# Mutating a nanobody against a bacterial peptidyl-prolyl cis-trans isomerase

Target isomerase: MVSFSCQFIGTLMYRNYRFFVFLSLLFFQNLALADQTDTPLTGKEYLKQNAEREGVIVTRSGLQYEILQSGDGATPRRRDRVVAHYRGTFIDGKEFDSSFKRNKPLEFRTDQVIKGWGEALMLMKEGDKWRLHIPYKLGYGKDGYGPIPPKSVLIFEVELLEVKR

Starting nanobody, numbered sequentially: EVQLVESGGGLVQPGGSLRLSCAASGGTISDYVIGWFRQAPGKEREFVAAIGPPPLEPAYADSVKGRFTISADNSKNTAYLQMNSLKPEDTAVYYCAKGTYYNWDDWGQGTLVTVSS

This is the structural model for those sequences.
């Protein structure tokens, strides 16, 4: 039962004023957190919650990924050329870029991309489609890059189309 | 068809700085890799720097790393090359280009940079 909607518990009911001022602060915090379910999470909060989702794998570097489709082709080595389609979004769902809007996949070497992509590509097989959840230290860092604000967590759907050797 | 116009070249003393601009029209620079190249007299055109859409990182030739910075202002549809600590060896005509890492389609007409005392 959602009597915890009690969730709202906090703002509505108090007696014993001094004690309830303290409890009221706790309820305001809970209400604020509940209210924040409609507002963007911080990057750190997003990654913490995302790591708990079934199917999400967290690597030693802190990269998180989930496999959406498995291929059976070659795995890129360091500095291999690859061809990939991708769609990038922020944690609030807003798209910052997509190779699909250009109707052309991107070709690059695995060392020409942000660290999270380089790590992921060397774990993927040709034909894989993964969703990456990239901490900012594996992305564009505390300074950002173009449309990417400082300290952004980046979410990419990546389809590895071809490994060129 | 994307048109690219370079500007900001000129004469500067060794150790000085210049900022080159590459203004684009007929296309959106954030959709492409934008590169800077240079050609010194009697030499082949060489890569200097490139900037592209995420997930790409900016790239630099070893000879300019740490001294040059490439950037873009998408609202002005313009890419920039900030050149610091200039040396006589940086003297060249600088070209911007648009493309992908492995295929450069459109080129500007070039802007001359002369580093001399």
């Amino acid at each position: 039962m959602v009597s915890f909607s009690c969730q709202f518990i906090g703002t509505l009911m108090y007696r014993n004023y001094r004690f309830f001022v303290f409890l009221s602060l706790l309820f305001f915090q809970n209400l604020a957190l509940a209210d924040q379910t409609d507002t963007p999470l911080t990057g750190k909060e997003y990654l913490k919650q995302n790591a708990e989702r079934e199917g999400v794998i967290v690597t030693r570097s802190g990269l998180q990924y989930e496999i959406l489709q498995s291929g059976d082709g070659a795995t890129p080595r360091r500095r291999d050329r690859v061809v990939a389609h991708y769609r990038g979004t922020f944690i609030d769902g807003k798209e910052f870029d997509s190779s699909f809007k250009r109707n052309k996949p991107l070709e690059f070497r695995t060392d020409q991309v942000i660290k999270g992509w380089g790590e992921a590509l060397m774990l993927m097989k040709e034909g894989d489609k993964w969703r990456l959840h990239i901490p900012y230290k594996l992305g564009y860092g505390k300074d950002g890059y173009g449309p990417i604000p400082p300290k952004s967590v980046l979410i990419f759907e990546v389809e590895l189309l071809e490994v060129k050797r | 068809e994307v048109q690219l116009v370079e500007s900001g070249g000129g004469l500067v003393q060794p150790g000085g700085s210049l900022r080159l601009s590459c203004a684009a029209s007929g296309g959106t620079i954030s959709d492409y890799v934008i590169g800077w190249f240079r050609q010194a007299p009697g030499k082949e055109r060489e890569f200097v720097a490139a900037i592209g859409p995420p997930p790409l990182e900016p790239a630099y030739a070893d000879s300019v790393k740490g001294r040059f910075t490439i950037s873009a202002d998408n609202s002005k549809n313009t890419a920039y090359l900030q050149m610091n600590s200039l040396k006589p060896e940086d003297t060249a005509v600088y070209y911007c280009a648009k493309g992908t890492y492995y295929n450069w389609d459109d080129w500007g007409q070039g802007t001359l940079v002369t580093v001399s005392s």

All structures and outcomes here are computed predictions, untested in the laboratory.

## E57L+Y101H

The binder's Glu57, in CDR2, pairs backbones with target Gln112 and touches Val113 and Ile114; CDR3's Tyr101 rests on Gln112. What do leucine and histidine change?

Result: Predicted affinity rises, making this the working design, the base for later variants until one outranks it. Leu57 adds packing against target Gln112 and Tyr140, while His101 stays on Gln112. Leucine probably suits this largely nonpolar patch better than a charge does.

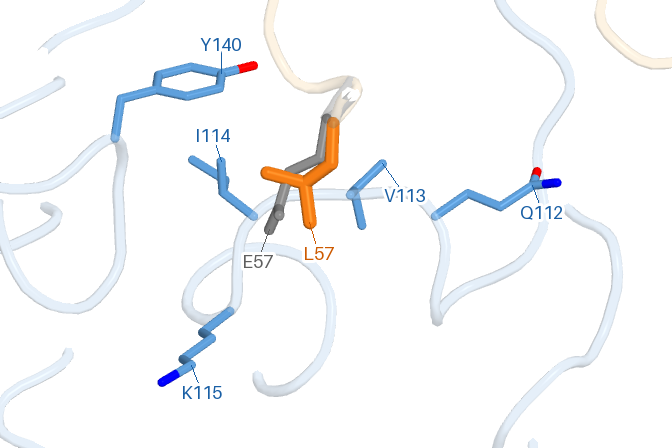
E57L beside target Gln112, Val113, Ile114 and Tyr140, with the old side chain gray, the new orange and target residues blue. Only one of the repeated predictions is pictured each time, with dashes for its possible hydrogen bonds; some don't hold up in repeat predictions, and the text doesn't count them.

## G52Q+P53D+L57N+Y102E

Binder Gly52 hydrogen-bonds to target Tyr145, Pro53 grazes Asp97, Leu57 touches Tyr140, and Tyr102 meets Arg81, Glu107 and Phe108. How do four polar replacements fare?

Result: The variant is predicted to bind much worse. Glu102 gains a salt bridge with target Lys104, but Asn57 leaves Tyr140, and Asp53 sits near Asp97, probably repelling it.

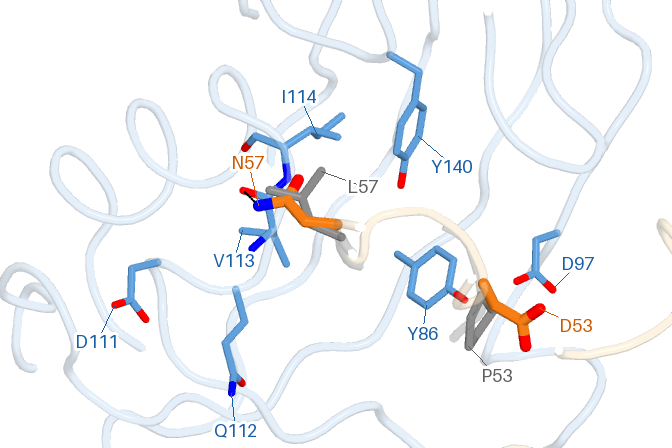
L57N and P53D near target Asp97, Val113 and Tyr140.

## G52S+P54V+P55I+L56P

Following binder Gly52, Pro54 lies against target Phe96, Tyr140, Tyr145 and Ile148. Pro55 fills a pocket lined by Tyr86, Leu106, Val113, Ile114, Trp117 and Phe156, and Leu56 covers Leu106 and Phe108. What does rewriting this stretch do?

Result: Predicted affinity falls sharply. The binder docks differently, with Ile55 and Pro56 making no lasting contact. The original rigid prolines may shape the loop for the pocket.

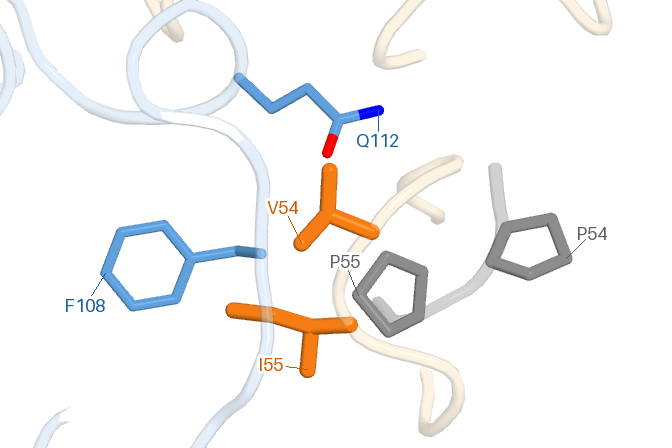
P55I and P54V near target Phe108 and Gln112, with the old binder laid onto the new pose.

## L56V+T100S

Binder Leu56 touches target Leu106 and Phe108, whereas CDR3's Thr100 has no regular partner. What happens when both shrink?

Result: This variant ranks lower. Val56 keeps the backbone hydrogen bond to target Tyr140 but loses both hydrophobic contacts. Ser100 also lacks a partner, so valine's shorter reach is the likelier cause.

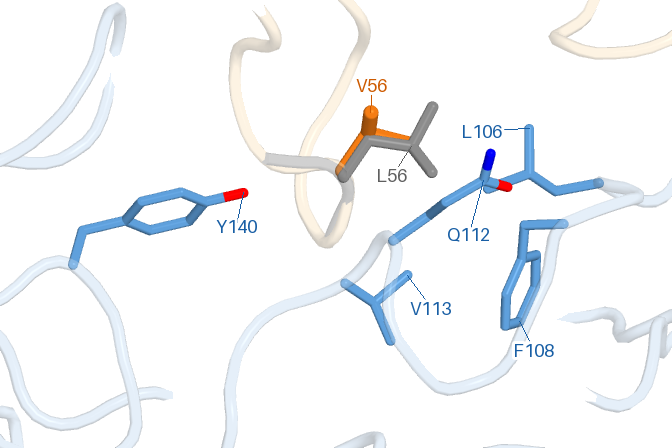
L56V beside target Leu106, Phe108 and Tyr140.

## P55L+Y102R

Binder Pro55's backbone hydrogen-bonds to target Ile114 and Tyr140, and Tyr102 lies against Arg81. How do leucine and arginine compare?

Result: The pair is predicted to destabilize the complex greatly. Leu55 loses both bonds and its contact with target Phe156, while Arg102 approaches the like-charged Lys164. Poor fit and repulsion may both contribute.

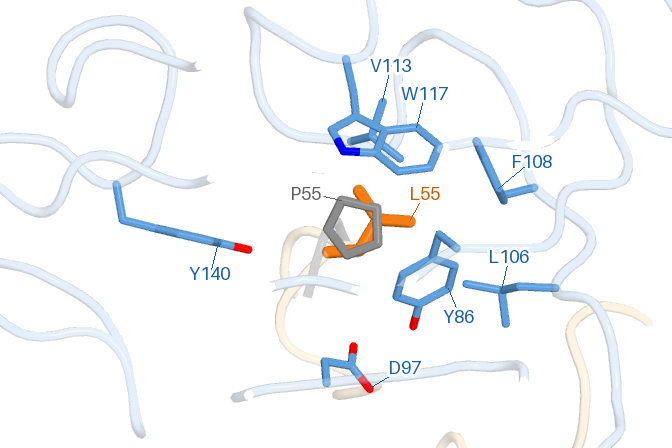
P55L among target Tyr86, Phe108, Val113 and Trp117.

## I51L+P55F+L56I+T100Y

Binder Ile51 touches target Tyr145, Pro55 and Leu56 share Leu106, and Thr100 is free. What comes of this hydrophobic and aromatic set?

Result: It is expected to be a far weaker binder. Phe55 enters the pocket and Tyr100 reaches target Lys104 and Leu106, but Gly52 and Pro54 lose their bonds to Tyr145 and Tyr86. The larger ring plausibly displaces the loop.

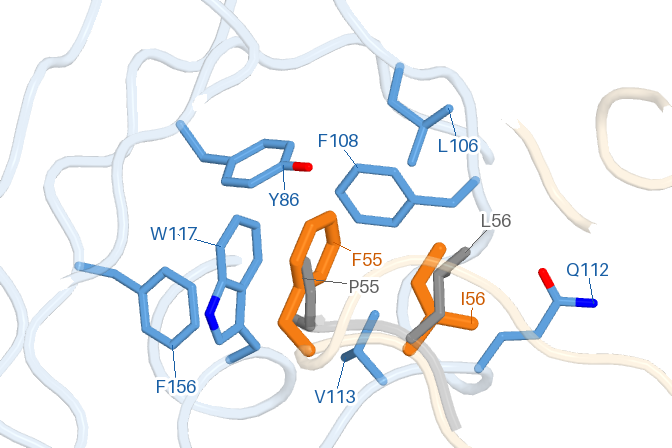
P55F and L56I among target Tyr86, Phe108, Trp117 and Phe156.

## G52I+P54H+L57M+P58E

Binder Gly52, Pro54 and Pro58 all meet target Tyr145, and Leu57 lies along Val113. What follows from replacing all four?

Result: The variant ranks far lower. No reliable pose emerges, so contacts cannot explain why.

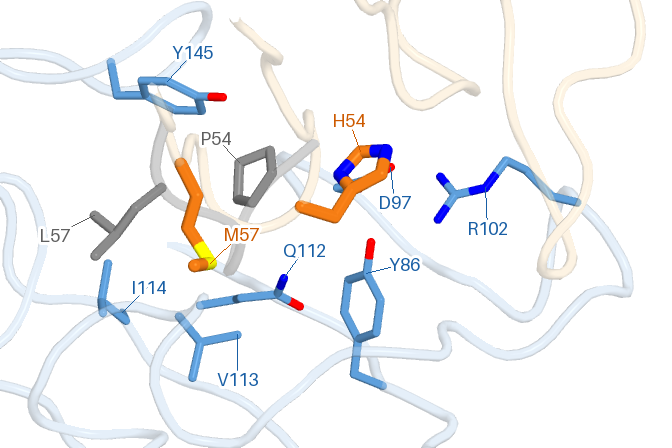
P54H and L57M laid onto the earlier pose, near target Tyr86, Asp97 and Val113.

## D31T+G52N

In CDR1, binder Asp31 touches and hydrogen-bonds to target Arg102; Gly52 bonds to Tyr145. What about two modest polar side chains?

Result: Predicted affinity drops steeply, and the binder's placement is uncertain. Position 52 may need glycine's small size or backbone freedom, though D31T could contribute.

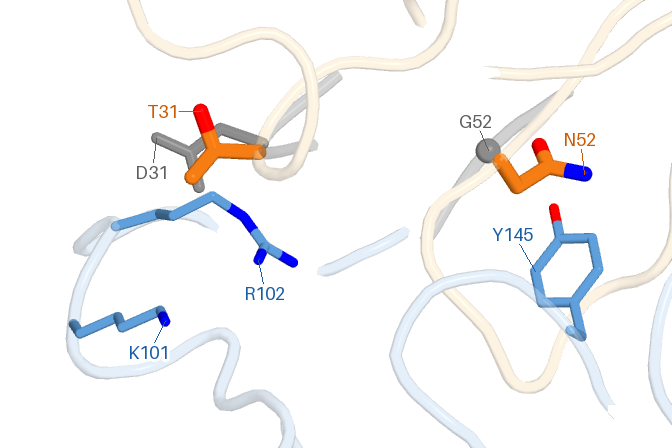
G52N and D31T laid onto the earlier pose, near target Arg102 and Tyr145.

## P54I+L57E

Binder Pro54 nestles against target Phe96 and Tyr140, and Leu57 also touches Tyr140. How does isoleucine fare with the original glutamate restored?

Result: Much worse binding is predicted. The pose changes, with Ile54 taking over the backbone pairing with target Gln112. Since Glu57 supported the original pose, losing proline probably drives the shift.

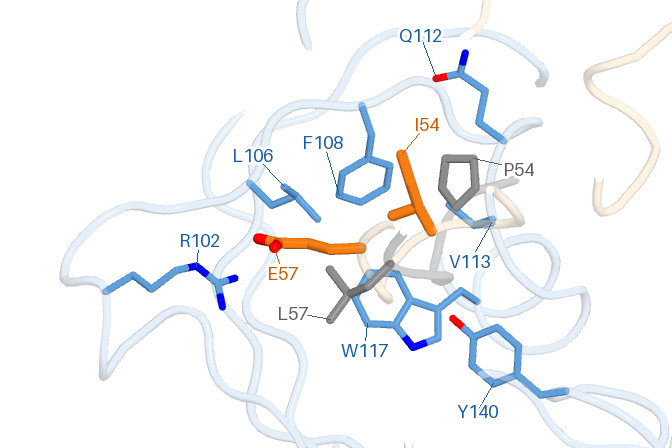
P54I and L57E near target Phe108, Gln112 and Tyr140, with the old binder laid onto the new pose.

## P55Y+L57M

Binder Pro55 sits against target Trp117 and Phe156, and Leu57 against Ile114. What do tyrosine and methionine bring?

Result: This pair ranks far lower and has no trustworthy pose. Tyrosine may be too bulky for the pocket.

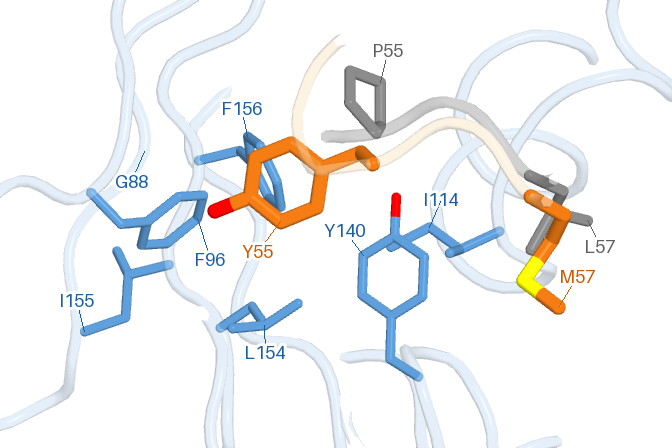
P55Y and L57M laid onto the earlier pose, near target Phe96, Ile114 and Phe156.

## D31G+I51Y

Binder Asp31 engages target Arg102, and Ile51 rests on Tyr145. What if one loses its side chain and the other gains a ring?

Result: The variant is predicted to bind better and becomes the working design. Tyr51 stays on target Tyr145 and Gly31 only brushes the surface, while Tyr32 gains Lys104 and Pro54 gains Pro147. Aromatic packing or a resettled CDR1 could be responsible.

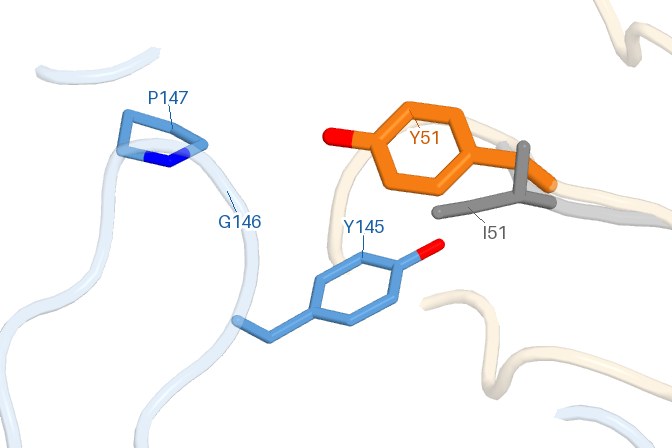
I51Y beside target Tyr145, Gly146 and Pro147.

## Y51E+Y102Q

Binder Tyr51 touches target Tyr145; Tyr102 touches Arg81, Glu107 and Phe108 and hydrogen-bonds to Arg109 and Gln112. How do flexible polar residues compare?

Result: Predicted affinity falls. Glu51 swaps packing for a hydrogen bond to target Tyr145, and Gln102 keeps only Arg81 and Glu107. The new bond apparently cannot repay the losses.

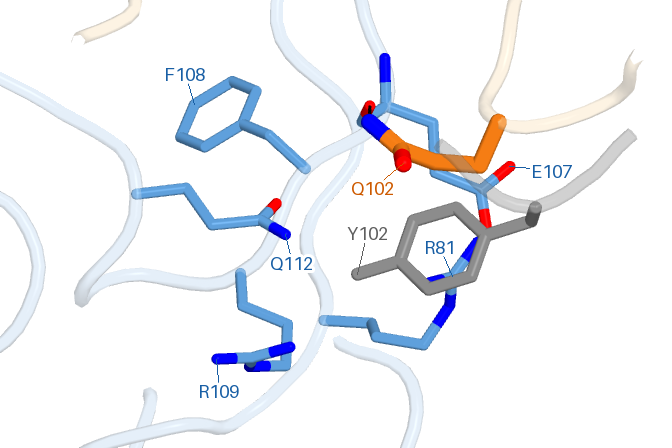
Y102Q near target Arg81, Glu107 and Phe108.

## Y32W+P55N+L56M+L57M

Binder Tyr32 leans on target Lys104, while Pro55, Leu56 and Leu57 span the pocket and its rim. What happens when all four change?

Result: A far weaker binder is expected, with no dependable pose. Polar asparagine may suit the hydrophobic pocket poorly.

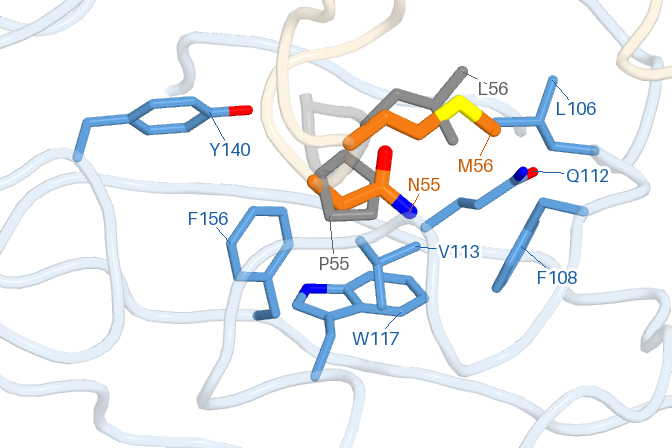
P55N and L56M near target Leu106, Phe108 and Trp117.

## I34M+T100D+Y102D+W104Y

Of these binder residues, only Tyr102 regularly touches the target, around Arg81; Ile34, Thr100 and Trp104 do not. What does this set, with its two acids, do?

Result: It is predicted to stabilize the complex, and all four mutations join the working design. Asp100 forms a salt bridge with target Lys104, and Asp102 with Arg81. Met34 and Tyr104 make no lasting target contact, so charge pairing is the likeliest explanation.

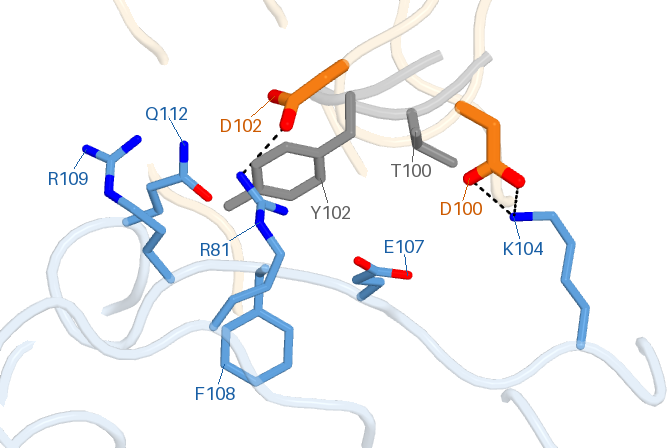
Y102D and T100D beside target Arg81 and Lys104.

## G31A+Y51A+P54T+D102Y

Binder Gly31 now hydrogen-bonds to target Lys104, Tyr51 and Pro54 touch Tyr145, and Asp102 pairs with Arg81. Where does this combination land?

Result: It ranks lower. Thr54 gains hydrogen bonds to target Asp97, but Ala51 scarcely reaches Tyr145, and the Lys104 hydrogen bond and Arg81 salt bridge disappear. These losses probably outweigh the gain.

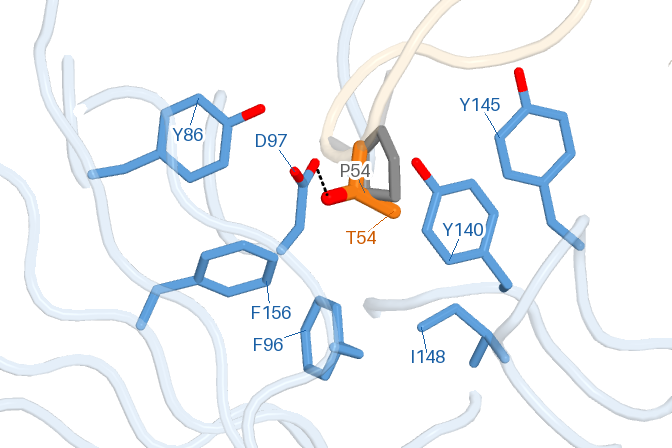
P54T among target Tyr86, Phe96, Asp97 and Tyr140.

## G31K+L57F

Binder Gly31 bonds to target Lys104, and Leu57 packs along Gln112, Val113, Ile114 and Tyr140. What do larger side chains do?

Result: Predicted affinity falls steeply. Phe57 loses packing on target Gln112 and Ile114, and Lys31 lies against Arg102. An awkward ring or neighboring positive charges could be to blame.

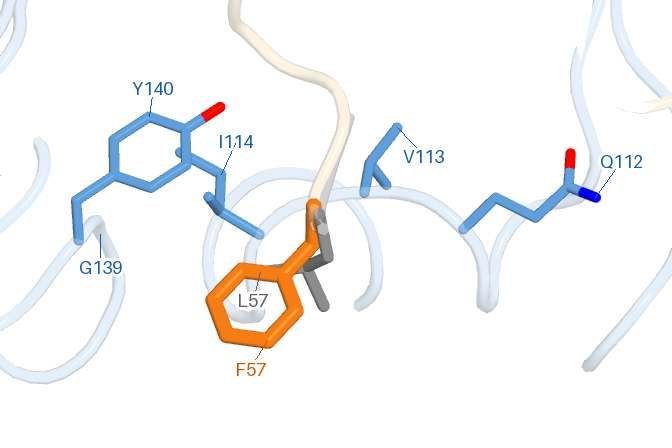
L57F beside target Val113, Ile114 and Tyr140.

## P54G+L57K

Binder Pro54 and Leu57 both press against target Tyr140. How do glycine and lysine serve?

Result: The variant is predicted to bind worse. Gly54 adds backbone hydrogen bonds but loses proline's packing; Lys57 bonds to target Asp111 but leaves Ile114 and Tyr140. Nonpolar contact again seems more valuable.

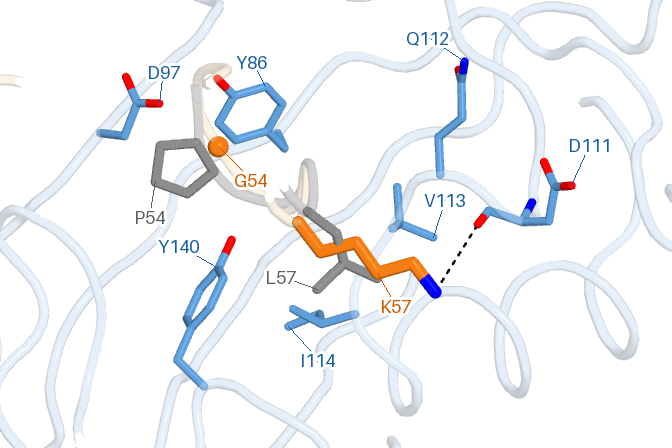
P54G and L57K near target Asp97, Asp111 and Tyr140.

## P55K+H101R

Binder Pro55 occupies the pocket, and His101 now touches target Glu107. What do two basic residues do?

Result: The variant ranks far lower, without a credible pose. Burying lysine's charge would probably be costly.

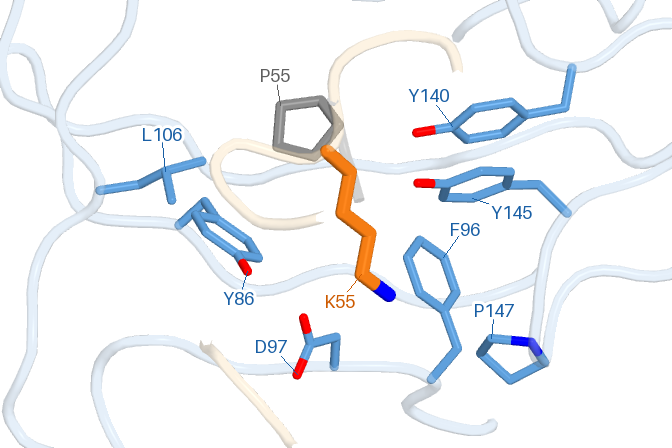
P55K laid onto the earlier pose, near target Tyr86, Asp97 and Tyr140.

## What the target wants

The best design carries D31G+I34M+I51Y+E57L+T100D+Y101H+Y102D+W104Y. It ranks far above the start and has a confidently predicted interface.

Its sequence: EVQLVESGGGLVQPGGSLRLSCAASGGTISGYVMGWFRQAPGKEREFVAAYGPPPLLPAYADSVKGRFTISADNSKNTAYLQMNSLKPEDTAVYYCAKGDHDNYDDWGQGTLVTVSS

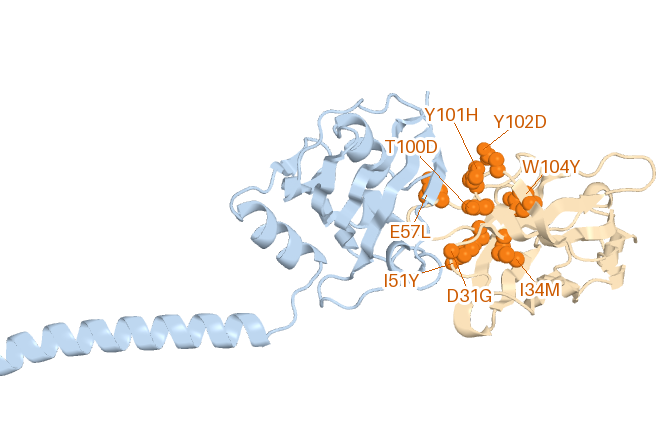
The final complex, target pale blue and binder pale orange, with changed side chains as orange spheres.

Every variant combined mutations, so individual preferences are inferred. CDR2 carries the interface, and the predictions favor keeping Gly52, Pro54 and Pro55, which set the loop into the target's aromatic pocket. Every variant replacing any of them ranks lower.

Around that core, they favor leucines at binder positions 56 and 57 for the hydrophobic rim, tyrosine at 51 against target Tyr145, and glycine at 31. In CDR3, they favor aspartates at 100 and 102, facing target Lys104 and Arg81.

They disfavor bulk or charge at binder position 55, a shorter side chain at 56, an acid near target Asp97, a base near target Arg102 or Lys164, and trading the loop's nonpolar packing for extra hydrogen bonds.